The target is a DUF86 domain-containing protein from Alphaproteobacteria: MGRTVLLRLSDIMDAISGIEAVIGQASFKSYTDNWGMQRAVERGLEIISEASRHIPDDLKELAPDIPWRQIAAIGNLLRHEYQRTDVRATWNIVGEHLPPLAAAIRLLTAEAERQERE

The starting binder is a nanobody, numbered sequentially along its chain: QLQLVESGGGLVQAGGSLRLSCTASGRTYVMGWFRQGPGKEREFVASIYRRVGSTYYADSVKGRFTISRDNAKNTLYLQMNSLKSEDTAVYYCAKIDALLVTEYTPLDDEDIVWGKGTRVTVSS

Modelled complex:
């Protein structure tokens, strides 16, 4: 499994945590009014996307409900939504998908750590 | 194995209402309704998220159709009001393996699990 996979899993968890910290207690309205917060969330999602492309498929099979392929392609999705100026896209992605992803990353991390000891 | 079973289609007069339902056999995050009219391509109608509950609608149905879901029953609904002859189509329930599903979001067929469809005919 290798140290590199554990680093990528850690990068994802750190980015999720960073997004949660940046949003804090913000409402959707305050998120909509905060250009910097929106850009920070977008960058965090791109980091998650890049790191996810380095996770082996057999490890991803432990969390099959996660849309791994679409997470890997977040950049394409964000560019498409930019043309429509729909700020709801990143808000909904964060609210809908990051909590299940965080749980999955903890599961995958535990398995990767187990494999390193073997 | 995920299975999608639609019901509620039928014949209805213009201006009338109809409610479609779809029962899913597995866990789903983003679900939606699509439709295919005579001689037309399948098109997006509405989508709904499981956790955040946000909804998206095609411009042609905004204000007339309402998508909803009952997570306890694993059931997706489409309430169709003020029906027009242009709404005549086969309506498909869909589970979409995507982060965002709107009228303008490109989707690959491989990311969608389709129901078998239910026919809606709106008569003048």
């Amino acid at each position: 499994m290798g140290r590199t996979v554990l680093l990528r899993l850690s990068d994802i968890m750190d980015a999720i945590s960073g997004i949660e910290a940046v949003i804090g207690q913000a409402s959707f309205k305050s998120y909509t009014d905060n250009w910097g917060m929106q850009r920070a969330v977008e960058r965090g999602l791109e980091i998650i996307s890049e790191a996810s492309r380095h996770i082996p498929d057999d490890l991803k099979e432990l969390a099959p409900d996660i849309p791994w392929r679409q997470i890997a392609a977040i950049g394409n999705l964000l560019r498409h939504e930019y043309q429509r100026t729909d700020v709801r896209a990143t808000w909904n992605i964060v609210g809908e998908h990051l909590p299940p992803l965080a749980a999955a990353i903890r599961l995958l991390t535990a398995e990767a750590e187990r494999q390193e000891r073997e | 194995q995920l299975q999608l079973v639609e019901s509620g289609g039928g014949l209805v007069q213009a201006g009338g209402s109809l409610r479609l339902s779809c029962t899913a056999s597995g866990r789903t995050y983003v679900m939606g309704w699509f439709r295919q009219g005579p001689g037309k391509e399948r098109e997006f109608v509405a989508s709904i998220y499981r956790r955040v509950g946000s909804t998206y609608y095609a411009d042609s149905v905004k204000g007339r159709f309402t998508i909803s879901r009952d997570n306890a029953k694993n059931t997706l609904y489409l309430q169709m009001n003020s029906l027009k002859s242009e709404d005549t189509a086969v309506y498909y329930c869909a589970k979409i393996d995507a982060l965002l599903v709107t009228e303008y979001t490109p989707l690959d067929d491989e990311d969608i699990v389709w129901g078998k469809g239910t026919r809606v005919t709106v008569s003048s």

All structures and binding outcomes here are computed predictions, untested by experiment.

What is the predicted binding consequence of changing the binder's tyrosine 29 to phenylalanine and tyrosine 49 to tryptophan? Decline, and a steep one. Originally, Tyr29 rests against target Pro100, and Tyr49 against target Asn92 and Glu96. The variant cannot be placed reliably, and neither substitution can be blamed alone.

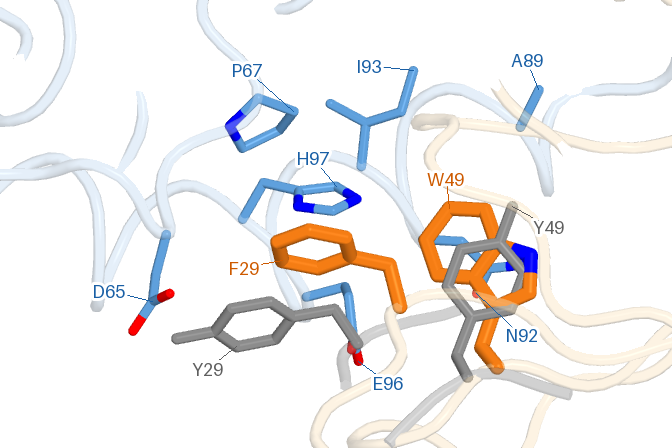
Tyrosine 29 to phenylalanine and tyrosine 49 to tryptophan, with old side chains gray, new ones orange, and target residues including Asn92 and Glu96 blue. These views use one predicted model apiece and draw its polar contacts as dashes; the discussion ignores those that don't recur across predictions.

Is predicted binding gained or reduced with aspartate 97 to asparagine? Gained, and this becomes the parent sequence. The residue stays against target Pro67 and trades a backbone hydrogen bond with target Gln70 for a bond to the backbone of target Pro64. Unlike aspartate, asparagine can donate a side-chain hydrogen bond, which may explain the gain.

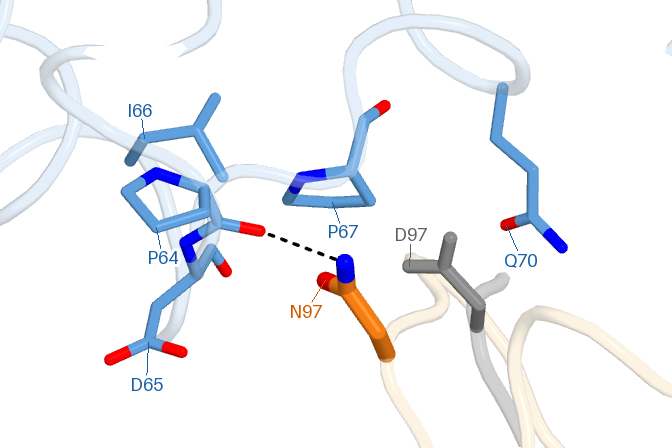
Aspartate 97 to asparagine, beside target Pro64, Pro67 and Gln70.

Does leucine 99 to tyrosine strengthen the binder's modelled hold? No, it becomes far weaker. Leu99 occupies a largely hydrophobic pocket formed by target Pro67, Gln70, Ile71, Ile74, Ile93 and His97, whereas the variant finds no dependable position. Tyrosine's polar hydroxyl may suit that pocket poorly.

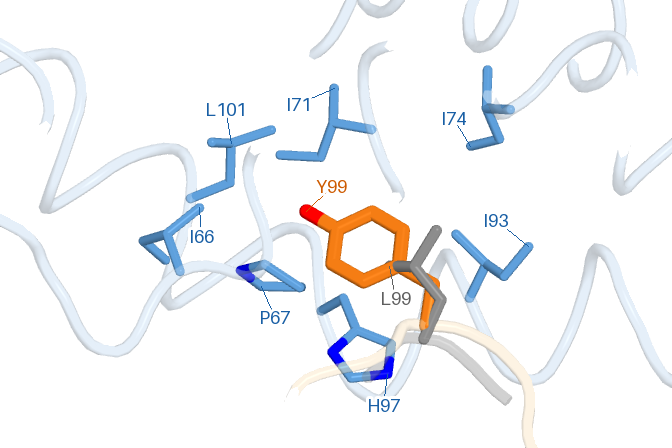
Leucine 99 to tyrosine, among target Ile71, Ile74 and Ile93.

What do arginine 51 to serine and leucine 99 to aspartate do to predicted affinity? They lower it sharply. Arg51 had touched target Glu96, Pro99 and Pro100, and Leu99 the pocket, but no credible complex now emerges. Burying a charge among isoleucines is probably costly, though the serine may contribute.

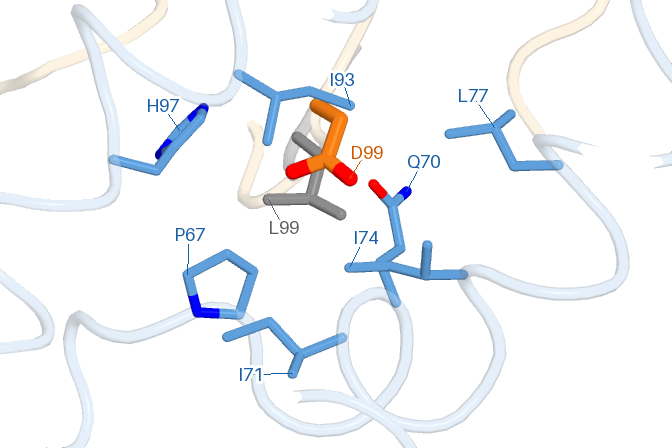
Leucine 99 to aspartate, overlaid on the earlier pose near target Ile71, Ile74 and Ile93.

Is tyrosine 29 to histidine with leucine 99 to tryptophan a predicted improvement over the parent sequence? Yes, and both substitutions carry forward. Trp99 keeps the three target isoleucines and reaches target Leu98 and Leu101, suggesting that its broad ring fills the pocket more fully. His29 retains target Pro100, touches target His97 and hydrogen-bonds to target Glu96, so either substitution could be responsible.

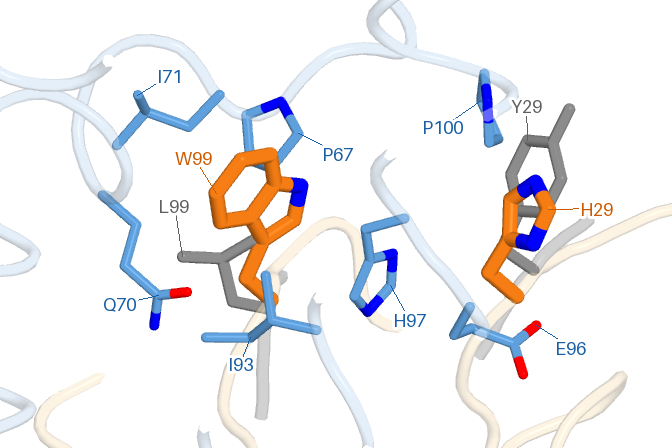
Leucine 99 to tryptophan and tyrosine 29 to histidine, with target Ile71, Ile93, Glu96 and Pro100.

Which word describes expected binding after arginine 51 to serine and tryptophan 99 to tyrosine? Decline, by a wide margin. Arg51 had bonded to target Gly95 and Glu96 while Trp99 filled the pocket; this variant has no trustworthy placement. That echoes the earlier tyrosine at 99, although two substitutions are involved.

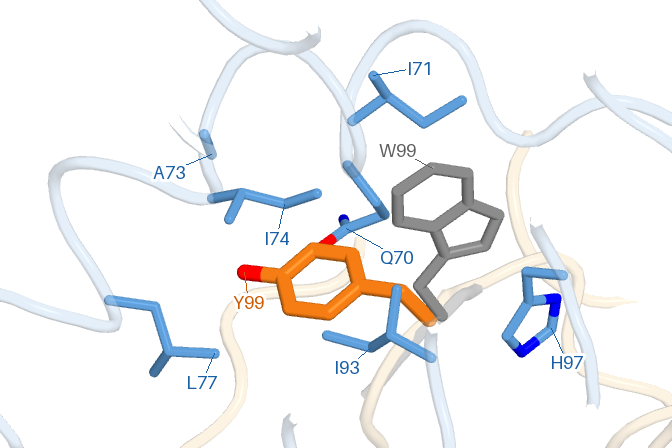
Tryptophan 99 to tyrosine, near target Ile71, Ile74 and His97.

Does threonine 105 to tyrosine increase or reduce predicted binding? It reduces it greatly. Thr105 only grazes target Gln70, while Tyr105 lies against target Leu77 and Glu81 and hydrogen-bonds to target Thr85. However, binder Trp99 loses target Leu98 and binder Pro106 loses target Leu77, so the added bulk may unsettle the loop.

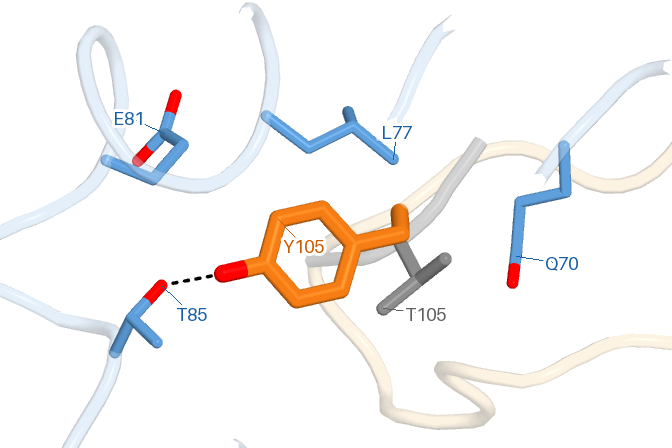
Threonine 105 to tyrosine, with target Gln70, Leu77, Glu81 and Thr85.

What's the verdict on valine 52 to leucine with tyrosine 104 to phenylalanine? Neutral: predicted binding is about the same, and the parent sequence stays. Leu52 preserves valine's contacts with target Gly95 and Glu96 but not Asn92, and Phe104 leaves target Arg84. New backbone bonds from binder Gly53 and Ser54 to target Glu96 may offset the bond His29 loses there.

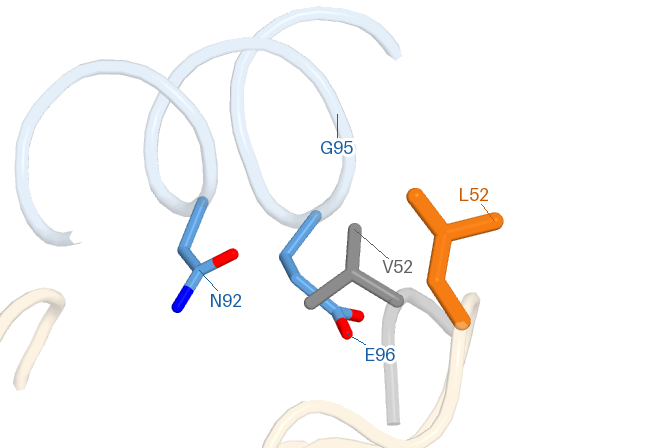
Valine 52 to leucine, beside target Asn92, Gly95 and Glu96.

Do histidine 29 to aspartate and tryptophan 99 to asparagine tighten the modelled grip? No, it weakens drastically. His29 had bonded to target Glu96 and Trp99 had filled the pocket, but the variant has no convincing arrangement. Aspartate may repel the glutamate, and asparagine seems too small and polar for the pocket.

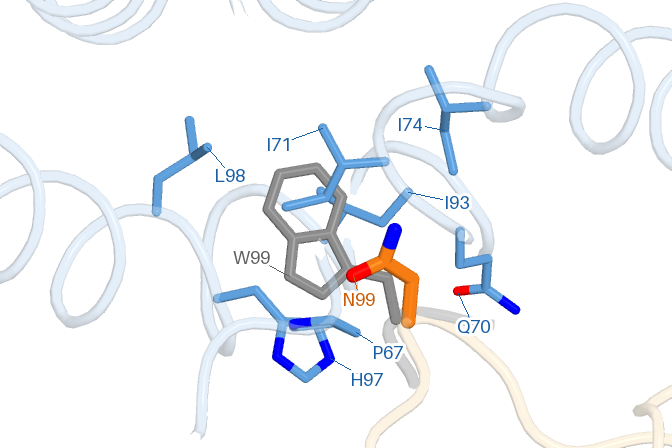
Tryptophan 99 to asparagine, overlaid on the earlier pose near target Ile71, Ile93 and Leu98.

How do asparagine 97 to alanine and leucine 100 to tyrosine affect expected affinity? They lower it greatly. Ala97 lacks the amide that bonded to target Pro64. Tyr100 keeps target Ala89 and adds target Leu77, but binder positions 99 and 100 both lose backbone bonds to target Gln70, suggesting a poorly seated loop.

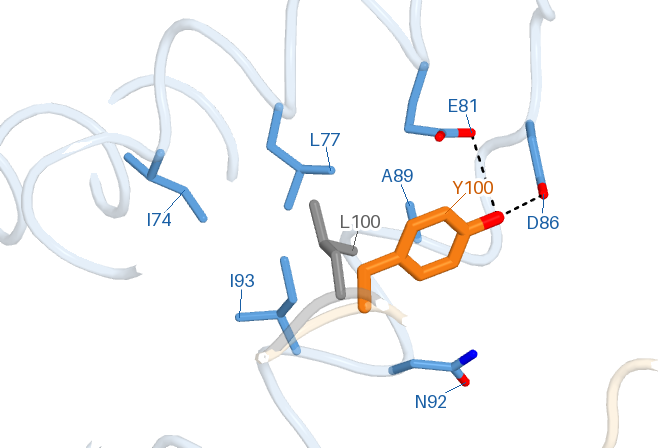
Leucine 100 to tyrosine, near target Leu77, Glu81 and Ala89.

Is arginine 50 to tryptophan with aspartate 108 to glutamine predicted to bind better than the parent sequence? Yes, and it becomes the new parent sequence. Arg50 only brushed target Glu96, whereas Trp50 makes a backbone bond to it, and binder Tyr56 gains a bond to target Asp86. Gln108 gives up a salt bridge to target Arg69. With no contact evident for the new ring, the benefit may be indirect.

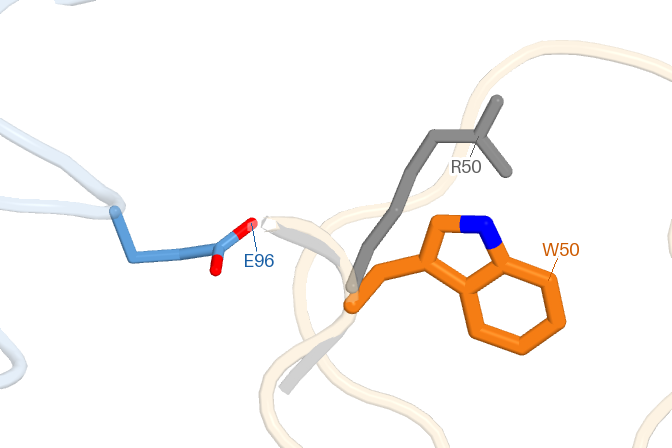
Arginine 50 to tryptophan, beside target Glu96.

What follows for predicted binding from valine 52 to glutamine and tyrosine 56 to histidine? Decline, and a large one. Gln52 keeps valine's contacts, but His56 scarcely reaches target Asn92, whereas Tyr56 bonded to target Asp86 and Asn92 and leaned on target Arg88. The shorter ring is a plausible cause, though it is not tested alone.

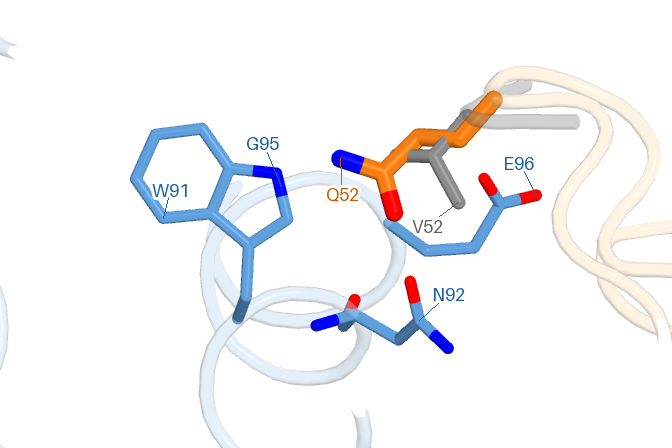
Valine 52 to glutamine, with target Asn92, Gly95 and Glu96.

Is modelled binding gained or reduced with tryptophan 50 to lysine and threonine 55 to glutamate? Reduced. Lys50 retains the backbone bond to target Glu96, while Glu55 loses threonine's backbone bond to target Arg88. Binder Arg27 gains a salt bridge to target Asp65, so the contacts only partly explain the drop.

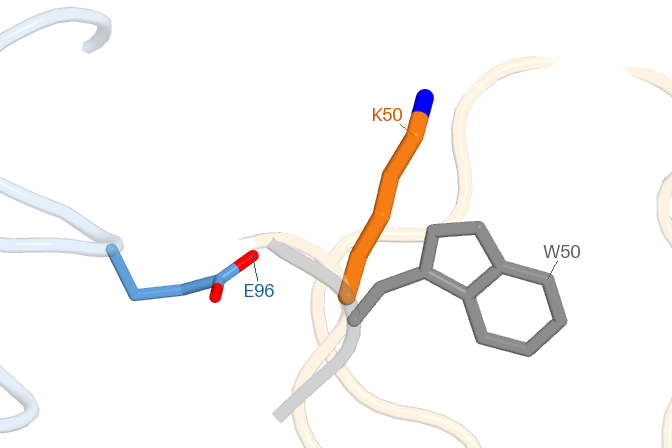
Tryptophan 50 to lysine, beside target Glu96.

What's the verdict on tyrosine 49 to histidine with glutamate 110 to serine? Unfavorable, with weaker predicted binding. His49 keeps target Asn92 and Glu96 and adds a bond to target His97. Ser110 replaces a salt bridge to target Arg69 with a hydrogen bond, and binder Tyr56 loses its bond to target Asp86; these losses may outweigh the gains.

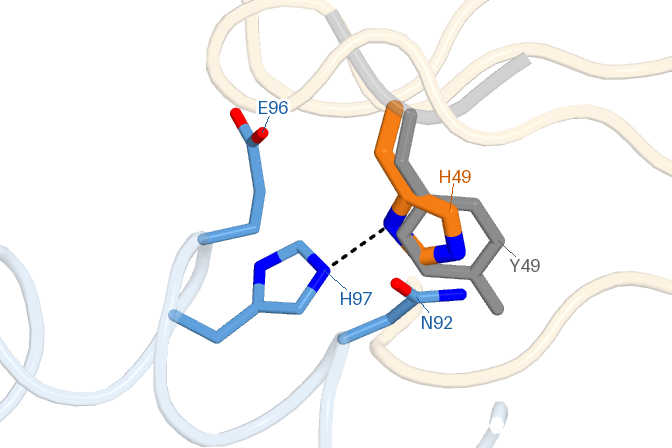
Tyrosine 49 to histidine, near target Asn92, Glu96 and His97.

Do arginine 51 to lysine and tryptophan 99 to serine strengthen the predicted hold? No, it gets much weaker. Arg51 had made a backbone bond to target Glu96 and Trp99 had occupied the pocket; the variant's position is uncertain. Lysine preserves the charge, so suspicion falls mainly on serine leaving the pocket unfilled.

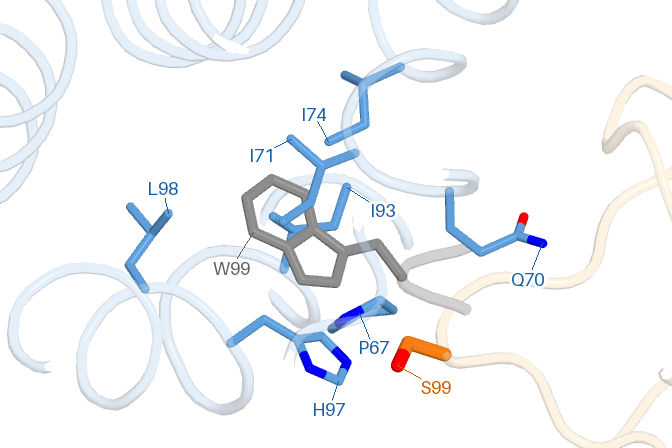
Tryptophan 99 to serine, among target Ile71, Ile74 and Ile93.

What do threonine 28 to glutamate and valine 52 to histidine do to computed affinity? They lower it steeply. Glu28 loses threonine's glancing contact with target Glu96, and His52 loses valine's contact with target Gly95. Binder His29 and Trp50 also lose their bonds to Glu96, suggesting a wider disturbance around that glutamate.

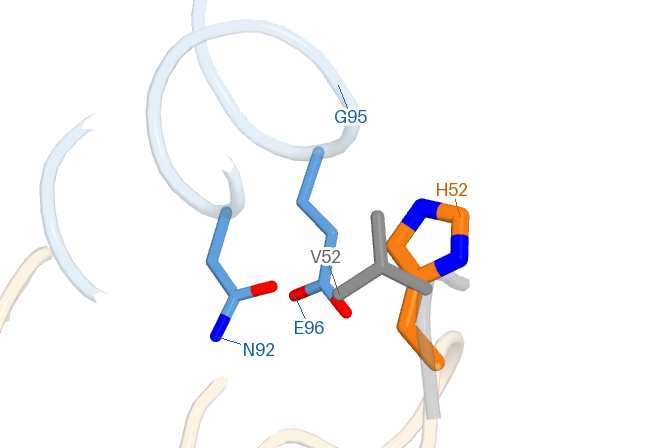
Valine 52 to histidine, beside target Asn92, Gly95 and Glu96.

Is tyrosine 104 to serine a predicted improvement over the parent sequence? No, it's on par and is not kept. Ser104 loses tyrosine's contact with target Arg84, and binder Thr102 loses its bond to target Glu81, so these contacts appear to contribute little.

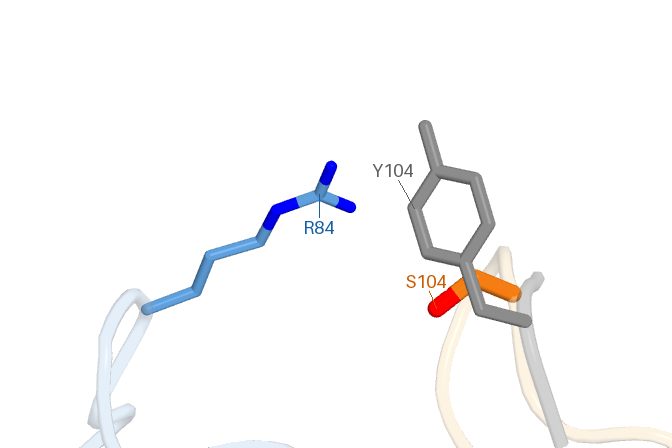
Tyrosine 104 to serine, beside target Arg84.

The best design carries His29, Trp50, Asn97, Trp99 and Gln108, and is predicted to bind far better than the starting nanobody: QLQLVESGGGLVQAGGSLRLSCTASGRTHVMGWFRQGPGKEREFVASIYWRVGSTYYADSVKGRFTISRDNAKNTLYLQMNSLKSEDTAVYYCAKINAWLVTEYTPLQDEDIVWGKGTRVTVSS

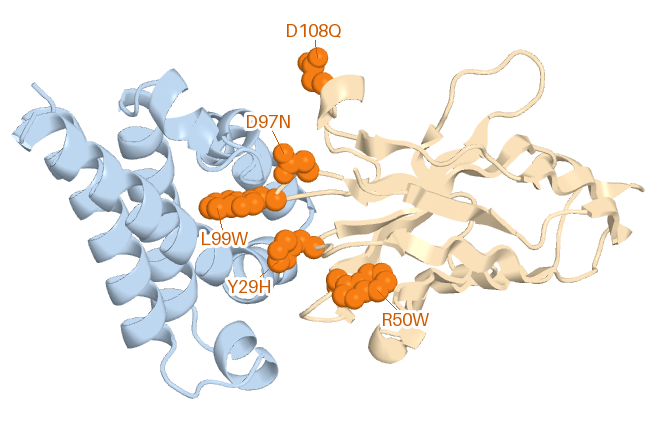
The final complex, with the target pale blue, the binder pale orange and the substituted side chains as orange spheres.

The predictions favor a large hydrophobic side chain at binder position 99, in the pocket around target Ile71, Ile74 and Ile93. Leucine serves and tryptophan reaches further, while every variant with tyrosine, aspartate, asparagine or serine there fares far worse. Nearby, they favor asparagine at binder position 97, bonding to target Pro64, and intact backbone bonds to target Gln70 and His97.

They also favor preserving the network around target Glu96, made by binder His29, Tyr49 and the backbone of positions 50 to 52, with valine or leucine at 52. Binder Tyr56, bridging target Asp86 and Asn92, and binder Glu110, paired with target Arg69, look worth keeping, although the evidence for all these comes from paired substitutions. Binder position 104 tolerates change. The things to avoid are tyrosine's bulk at binder position 105, polar groups in the pocket, and substitutions that add a contact while dislodging their neighbors.